Substitutions in a minibinder against a Chloroflexota glutaredoxin domain

The chemical problem at this site was a mixed surface: proline, methionine and aromatic side chains lay beside lysines, arginines and exposed backbone. A binder had to cover nonpolar groups without stranding their polar neighbours away from water. The target was a glutaredoxin domain-containing protein from Chloroflexota, and the binder was a 92-residue minibinder.

The target sequence was: MTQPTSEIVMYTHPDCPFSAAAKMDYRRNKTPYTEIDLGQQPEKIPELTALTNGERITPVIVEGSQVTIGFKGQY

The starting binder was: SAERRKAVRHLKNFIANPDLDFGDDSEEDWSDFVRAILGIIDLVPSSMLTKKERDKLRDILKKIISINNNAKSKRLKARGEDLISRIKRLLQ

Computed backbone of the complex, before any changes:
């Protein structure tokens, strides 16, 4: 089985059910990631909006140059 | 407000596509889910949900009750009961 070795960063919010769903999926699959919880670190919101062309959307999952907005297309 | 609009979007999207298939490792996942919905549900007036959305939420509520009955932590079970009560009030 081929597993990526690159760091995965997930931007989340505690009031976002799809952030919760994404974390659940990653835990279930034992896929390591770094969480940036925007409720705890609101100063990181500009990092998020730079990735989303100005939109405050969570979750956003970054692996290298790949940016995935939402979880299963939901946010 | 922007906060209310976001809460309505989150709840409507959840109702349309609930992802409540918790496996054996579900305690932390259920905790995250309960926290998330509790954080938004009071911002959503019942008038913002259609009849179809409310009917789906009634079905989802049955699953939420079943999942919370299986929660092991007394604290988590109590928070789940709080969520259940708030969903019932929204559906009245």
């Amino acid at each position: 089985m081929t597993q990526p070795t690159s760091e995965i960063v997930m931007y989340t919010h505690p009031d976002c059910p799809f952030s919760a769903a994404a974390k659940m999926d990653y835990r279930r699959n034992k896929t390591p990631y770094t969480e940036i919880d925007l409720g705890q670190q609101p100063e990181k919101i500009p990092e998020l909006t730079a990735l989303t062309n100005g939109e405050r959307i969570t979750p956003v999952i970054v692996e290298g140059s790949q940016v995935t907005i939402g979880f299963k297309g939901q946010y | 407000s922007a906060e209310r609009r976001k809460a309505v979007r989150h709840l409507k999207n959840f109702i349309a596509n609930p992802d409540l298939d918790f496996g054996d490792d579900s305690e932390e996942d259920w905790s995250d889910f309960v926290r998330a919905i509790l954080g938004i549900i009071d911002l959503v007036p019942s008038s913002m949900l259609t009849k179809k959305e409310r009917d789906k939420l009634r079905d989802i509520l049955k699953k939420i009750i079943s999942i919370n009955n299986n929660a092991k932590s007394k604290r988590l079970k109590a928070r789940g009961e709080d969520l259940i009560s708030r969903i019932k009030r929204l559906l009245q």

Every structure and every effect on binding described here came from computation, not from experiment.

At the start, the binder's first helix placed Arg9, His10 and Asn13 against the target's Cys16, Pro17, Phe18 and Tyr75. A loop passed the target's Met24 and Arg28, and the second helix presented Glu28, Asp29 and Asp32 to the target's basic patch at Lys23 and Arg27. Each trial was made on the best design so far, which I will call the parent.

In trial 1, with D29E, the binder was expected to bind less tightly. Its Asp29 had rested against the target's Met24 and formed a salt bridge with Arg27. Glutamate kept the charge but added a methylene, so reach may have mattered, although the variant could not be placed reliably enough to tell. Aspartate stayed.

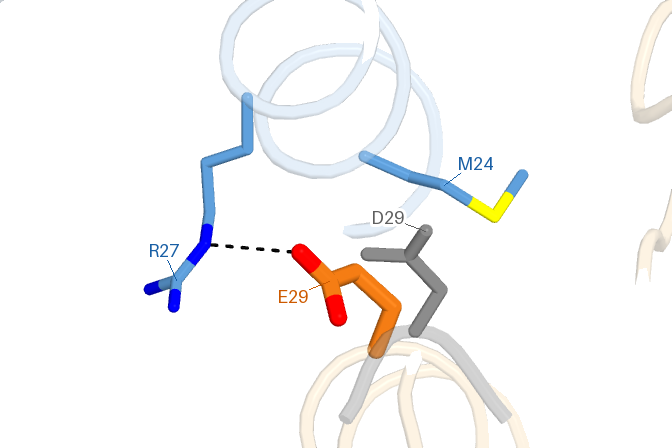
D29E beside the target's Met24 and Arg27, with the old side chain gray, the new one orange and target residues blue. Here and below, any dashes link polar atoms that lie close in one sampled model; only those that persist from model to model count as bonds in the text.

In the model for trial 2, R9L appeared to leave the binder worse at binding the target. Arg9, on the binder's first helix, had lain against the target's Tyr75 and hydrogen-bonded to its backbone. A leucine side chain could not donate that bond, a plausible cause, though the variant's position was uncertain. The parent was kept.

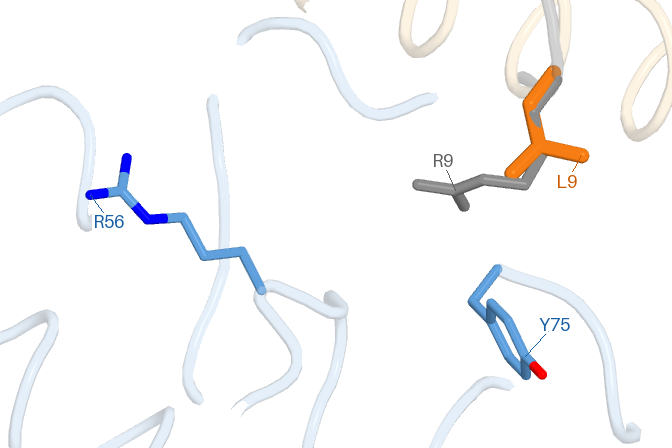
R9L, laid onto the parent's pose, with the target's Arg56 and Tyr75.

The binder bearing R35A, in trial 3, was predicted to stick to the target less well than the parent. Its Arg35, on the second helix, had touched the target's Pro14 while sitting near the like charge of Lys23. Alanine removed both the charge and most of the side chain, but no dependable structure emerged to explain the result. It was dropped.

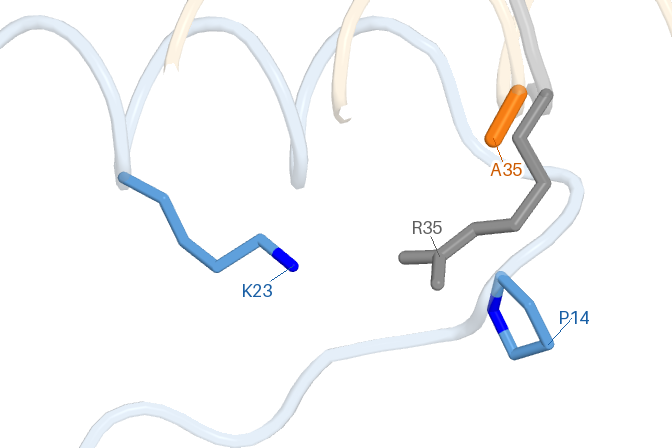
R35A with the target's Pro14 and Lys23.

Following R9E, N13E and D32G in trial 4, predicted affinity fell far below the parent's. The binder's Arg9 and Asn13 had both hydrogen-bonded to the backbone of the target's Tyr75, and its Asp32 had paired with the target's Lys23 and Arg27. Glutamates were poor replacements for hydrogen-bond donors, and glycine could have loosened the helix. The new arrangement was unresolved, and no single substitution could be blamed. None was kept.

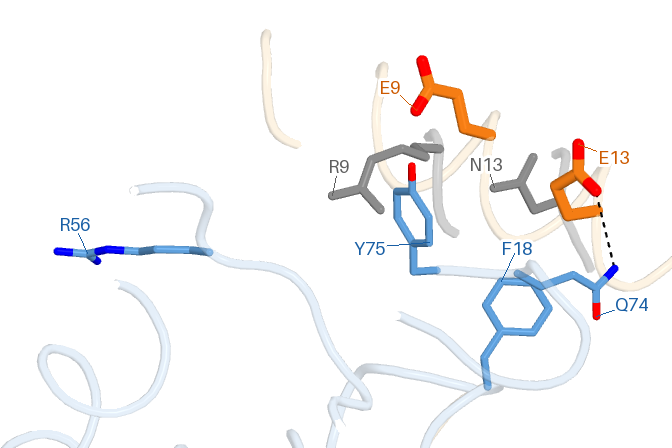
N13E and R9E with the target's Phe18, Arg56, Gln74 and Tyr75.

In trial 5, one would have expected the K6R variant to bind far more tightly than the parent. Lys6, on the binder's first helix, had no consistent partner, whereas arginine lay against the target's Arg56. Both were positive, but flat guanidinium groups can stack, which may have applied here. Elsewhere, the binder's Asn17 gained a hydrogen bond to the target's Gln74, and its Leu20 met the target's Phe18, while binder residues Arg9 and Asp21 lost hydrogen bonds and Phe22 left the target's Met24. The benefit may therefore have involved a wider resettling. This variant became the parent.

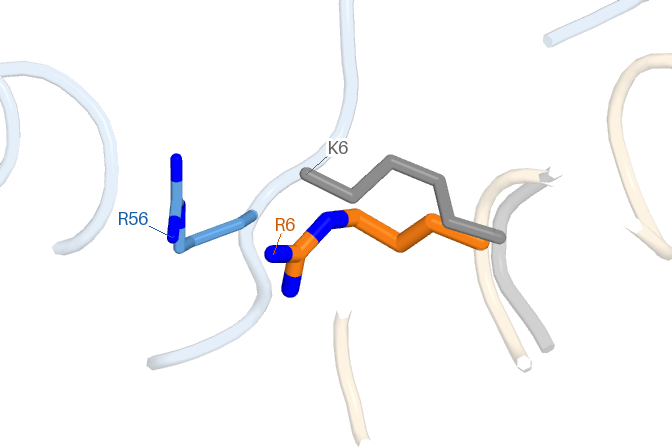
K6R with the target's Arg56.

With R35T, in trial 6, the binder was expected to bind less tightly. Where arginine had leaned on the target's Pro14, threonine only grazed Pro14 and Asp15. The binder's loop also traded contacts: Phe22 regained the target's Met24, but Leu20 left the target's Phe18 and Asp21 lost a salt bridge to the target's Arg28. Those distant changes may have contributed. Arginine stayed.

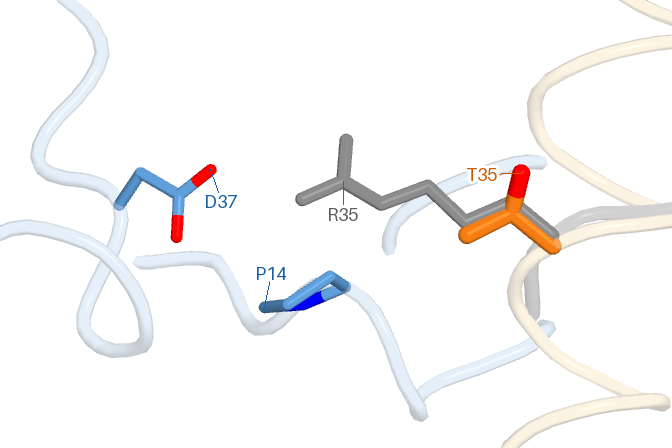
R35T with the target's Pro14 and Asp37.

As modelled in trial 7, D21F appeared to make the binder better at binding the target. Its loop residue Asp21 had touched the target's Met24 and paired with Arg28. Phenylalanine instead settled on the target's Pro17, Phe18 and Ala21, and the binder's Leu20 reached the target's Lys72. Covering that nonpolar patch was probably worth more than the salt bridge. D21F was carried forward alongside K6R.

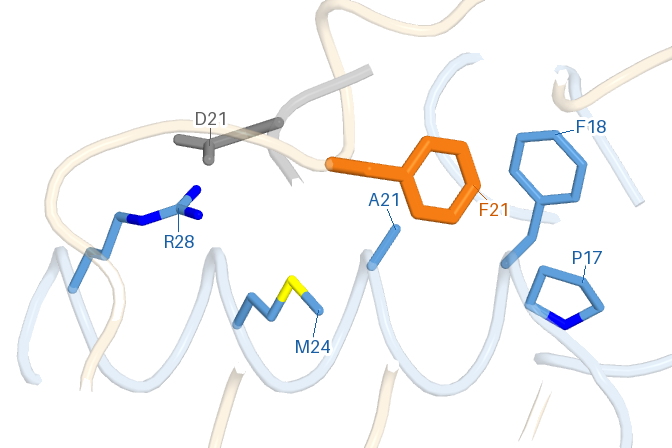
D21F with the target's Pro17, Phe18, Ala21, Met24 and Arg28.

The binder bearing R9Y, in trial 8, was predicted to hold the target far more weakly than the parent. In this parent, Arg9 again hydrogen-bonded to the backbone of the target's Tyr75. Tyrosine still touched that residue but lost the bond, and the binder's Asn17 lost its own bond to the target's Gln74. Packing alone seemed insufficient at position 9, and arginine was retained.

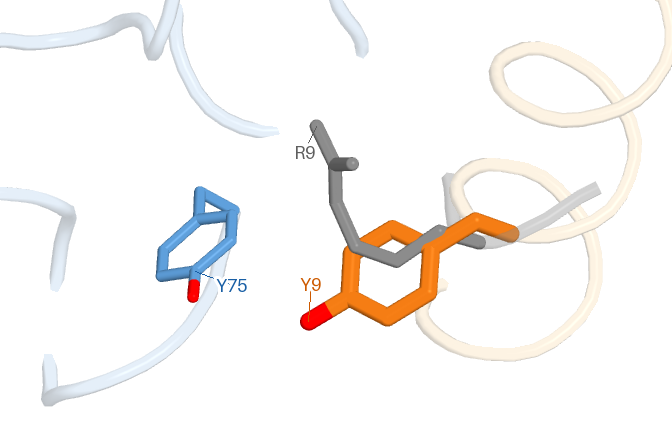
R9Y with the target's Tyr75.

When R35T was repeated on the newer parent in trial 9, predicted affinity was roughly maintained. Threonine again only brushed the target's Pro14, but this time the loop, now carrying Phe21, kept its contacts. The cost of this substitution apparently depended on the rest of the binder. The parent was unchanged.

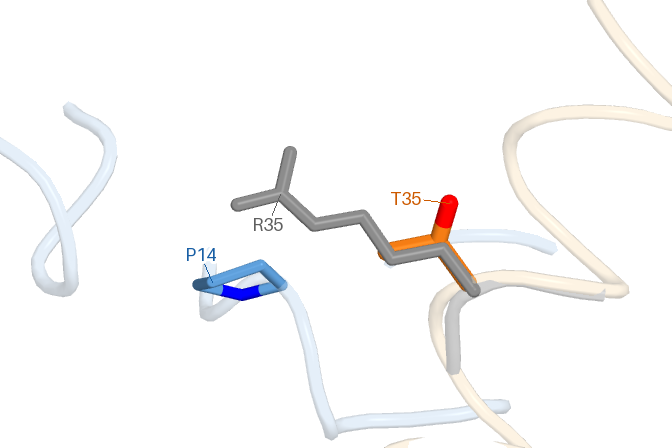
R35T with the target's Pro14.

In trial 10, one would have expected the variant with N17L, D25L and R35A to bind far more weakly than the parent. In the binder's loop, Leu17 met the target's Phe18 at the expense of asparagine's hydrogen bond to Gln74, and the previously unengaged position 25 reached the target's Met24. The binder's Ala35 scarcely reached the target's Pro14, and its Leu20 and Phe21 both shifted their contacts. Added nonpolar contact seemingly failed to repay the losses, though the three effects could not be separated. All were discarded.

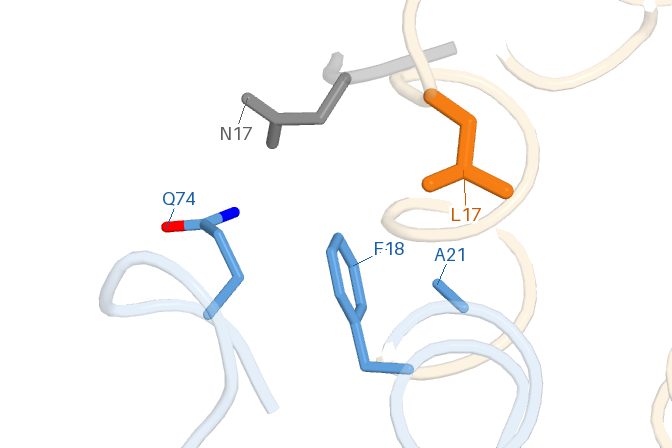
N17L with the target's Phe18, Ala21 and Gln74.

With F22N, F33I and I37L, in trial 11, the binder was expected to bind more tightly. Its loop position 22 went from no regular contact to skimming the target's Met24 and Arg28. On the second helix, position 33 remained marginal, and Leu37 touched the target's Pro17 less than isoleucine had. These direct contacts did not explain the gain. The helix may have seated differently, since the binder's Asp32 and Ala36 newly met the target's Ala20 and Asp15, respectively. All three substitutions entered the parent together.

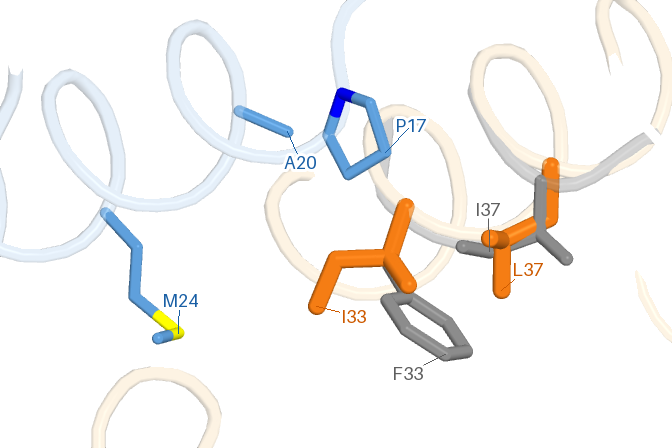
F33I and I37L with the target's Pro17, Ala20 and Met24.

In the model for trial 12, D24F appeared to leave binding no better or worse. The binder's loop residue Asp24 gave up a salt bridge with the target's Arg28, and phenylalanine lay on the target's Met24. The binder's neighbouring Asp25 took over the bridge, which may have evened the exchange. The substitution was not adopted.

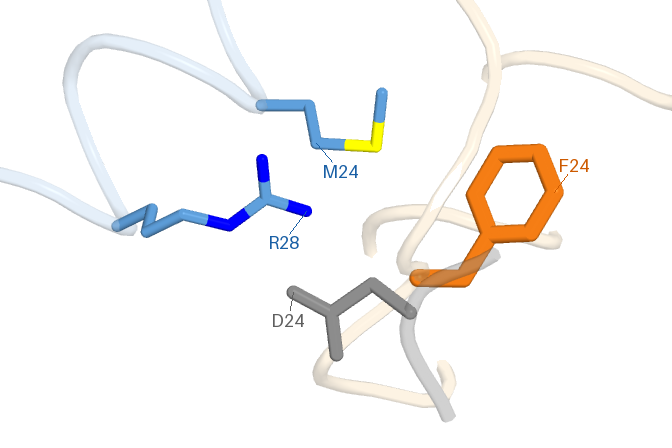
D24F with the target's Met24 and Arg28.

The binder bearing D32W, in trial 13, was predicted to stick about as well as the parent. Aspartate's salt bridges to the target's Lys23 and Arg27 gave way to tryptophan lying across Ala20, Lys23 and Met24. The binder's Glu28 also lost the target's Arg27, while its Arg35 paired with the target's Asp15. The new contacts perhaps balanced the lost ion pairs. Aspartate stayed.

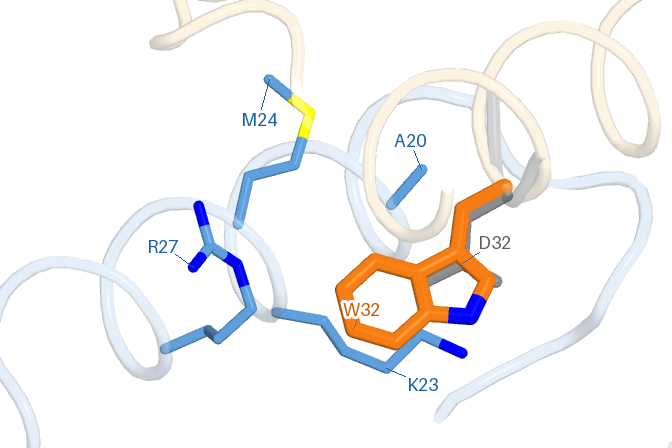
D32W with the target's Ala20, Lys23, Met24 and Arg27.

Following H10N in trial 14, computed affinity remained near the parent's. His10, on the binder's first helix, had covered the target's Cys16 and Pro17, and the smaller asparagine kept only Pro17. The cysteine contact thus seemed to contribute little. The parent was kept.

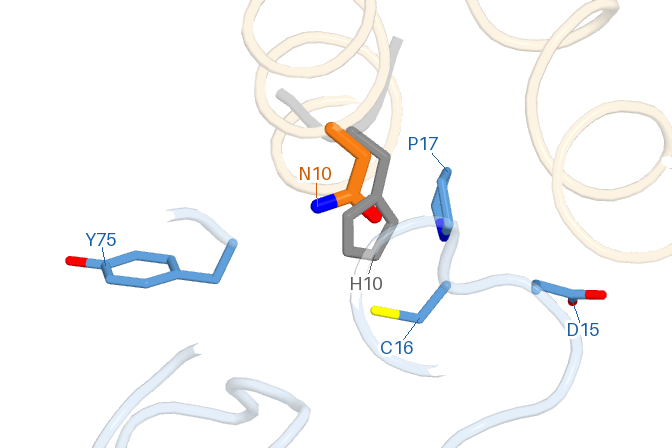
H10N with the target's Asp15, Cys16, Pro17 and Tyr75.

In trial 15, one would have expected the variant with R9V, F21I and E28Y to bind much more weakly than the parent. The binder's Val9 touched the target's Tyr75 without the backbone hydrogen bond, its Ile21 left the patch that phenylalanine had covered, and its Tyr28 met the target's Arg27 without a salt bridge. The binder's Asn17 also lost its hydrogen bond. Any of these losses could have mattered, and the variant was set aside.

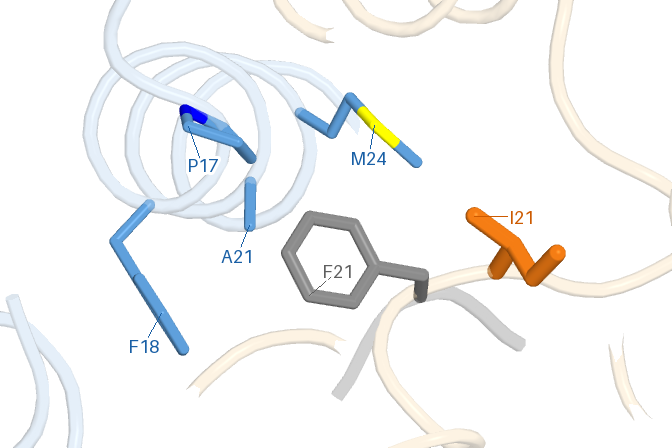
F21I with the target's Pro17, Phe18, Ala21 and Met24.

With I33V, in trial 16, the binder was expected to bind about as tightly as before. Both side chains made only glancing contact with the target's Ala20 and Met24, so removing one carbon presumably cost little. Isoleucine remained.

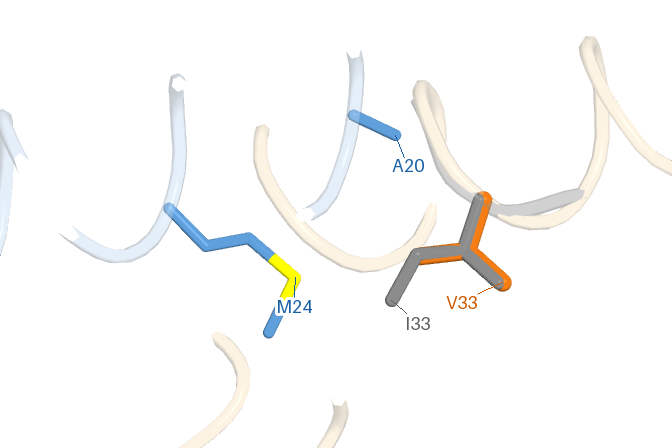
I33V with the target's Ala20 and Met24.

As modelled in trial 17, H10I, D29F and I40H together appeared to leave the binder worse at binding. Its Ile10 kept the target's Pro17 but lost Cys16, and its His40 exchanged contact with that proline for a hydrogen bond to the backbone of the target's Asp15. The binder's Phe29 covered the target's Ala20, Ala21 and Met24 but forfeited the salt bridge to Arg27, while its Asp32 lost the target's Lys23. Weaker charge pairing was a possible cause, though no substitution was isolated. The parent stood.

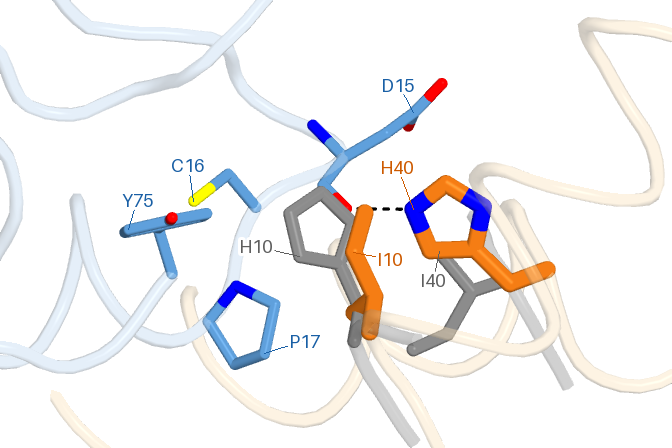
H10I and I40H with the target's Asp15, Cys16, Pro17 and Tyr75.

The best design overall was therefore that of trial 11, carrying K6R, D21F, F22N, F33I and I37L. It was predicted to bind far better than the start, with a confidently modelled interface.

Its sequence was: SAERRRAVRHLKNFIANPDLFNGDDSEEDWSDIVRALLGIIDLVPSSMLTKKERDKLRDILKKIISINNNAKSKRLKARGEDLISRIKRLLQ

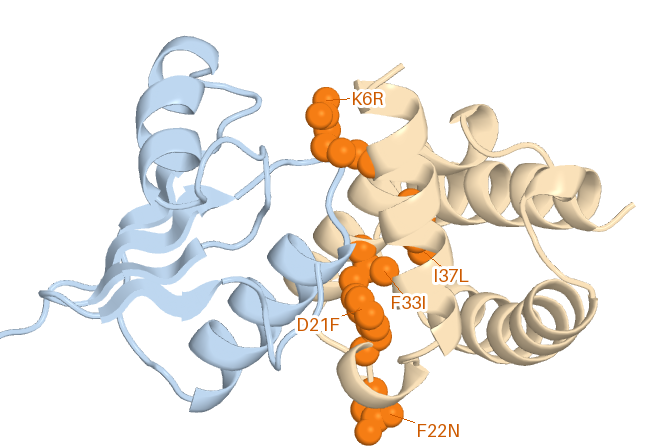
The whole final complex, with the target pale blue, the binder pale orange and side chains that differ from the start as orange spheres.

What, then, did this target want from a binder? On the first helix, the predictions favored arginine at position 6, against the target's Arg56, and arginine at position 9, bonding to the backbone of the target's Tyr75. The binder's Asn13 shared that backbone and its Asn17 bonded to the target's Gln74, though neither was varied alone. In the loop, the predictions favored phenylalanine at position 21 over the target's Pro17, Phe18 and Ala21, with the binder's Leu20 beside it. On the second helix, they favored an acidic face toward the target's Lys23 and Arg27, particularly the short aspartate at position 29.

Binder positions 10, 24, 32 and 33 each tolerated a substitution without predicted gain, and nothing tried at position 35 surpassed arginine. The changes to avoid, by these predictions, were replacing Arg9, lengthening Asp29, and trading several polar contacts at once for nonpolar bulk.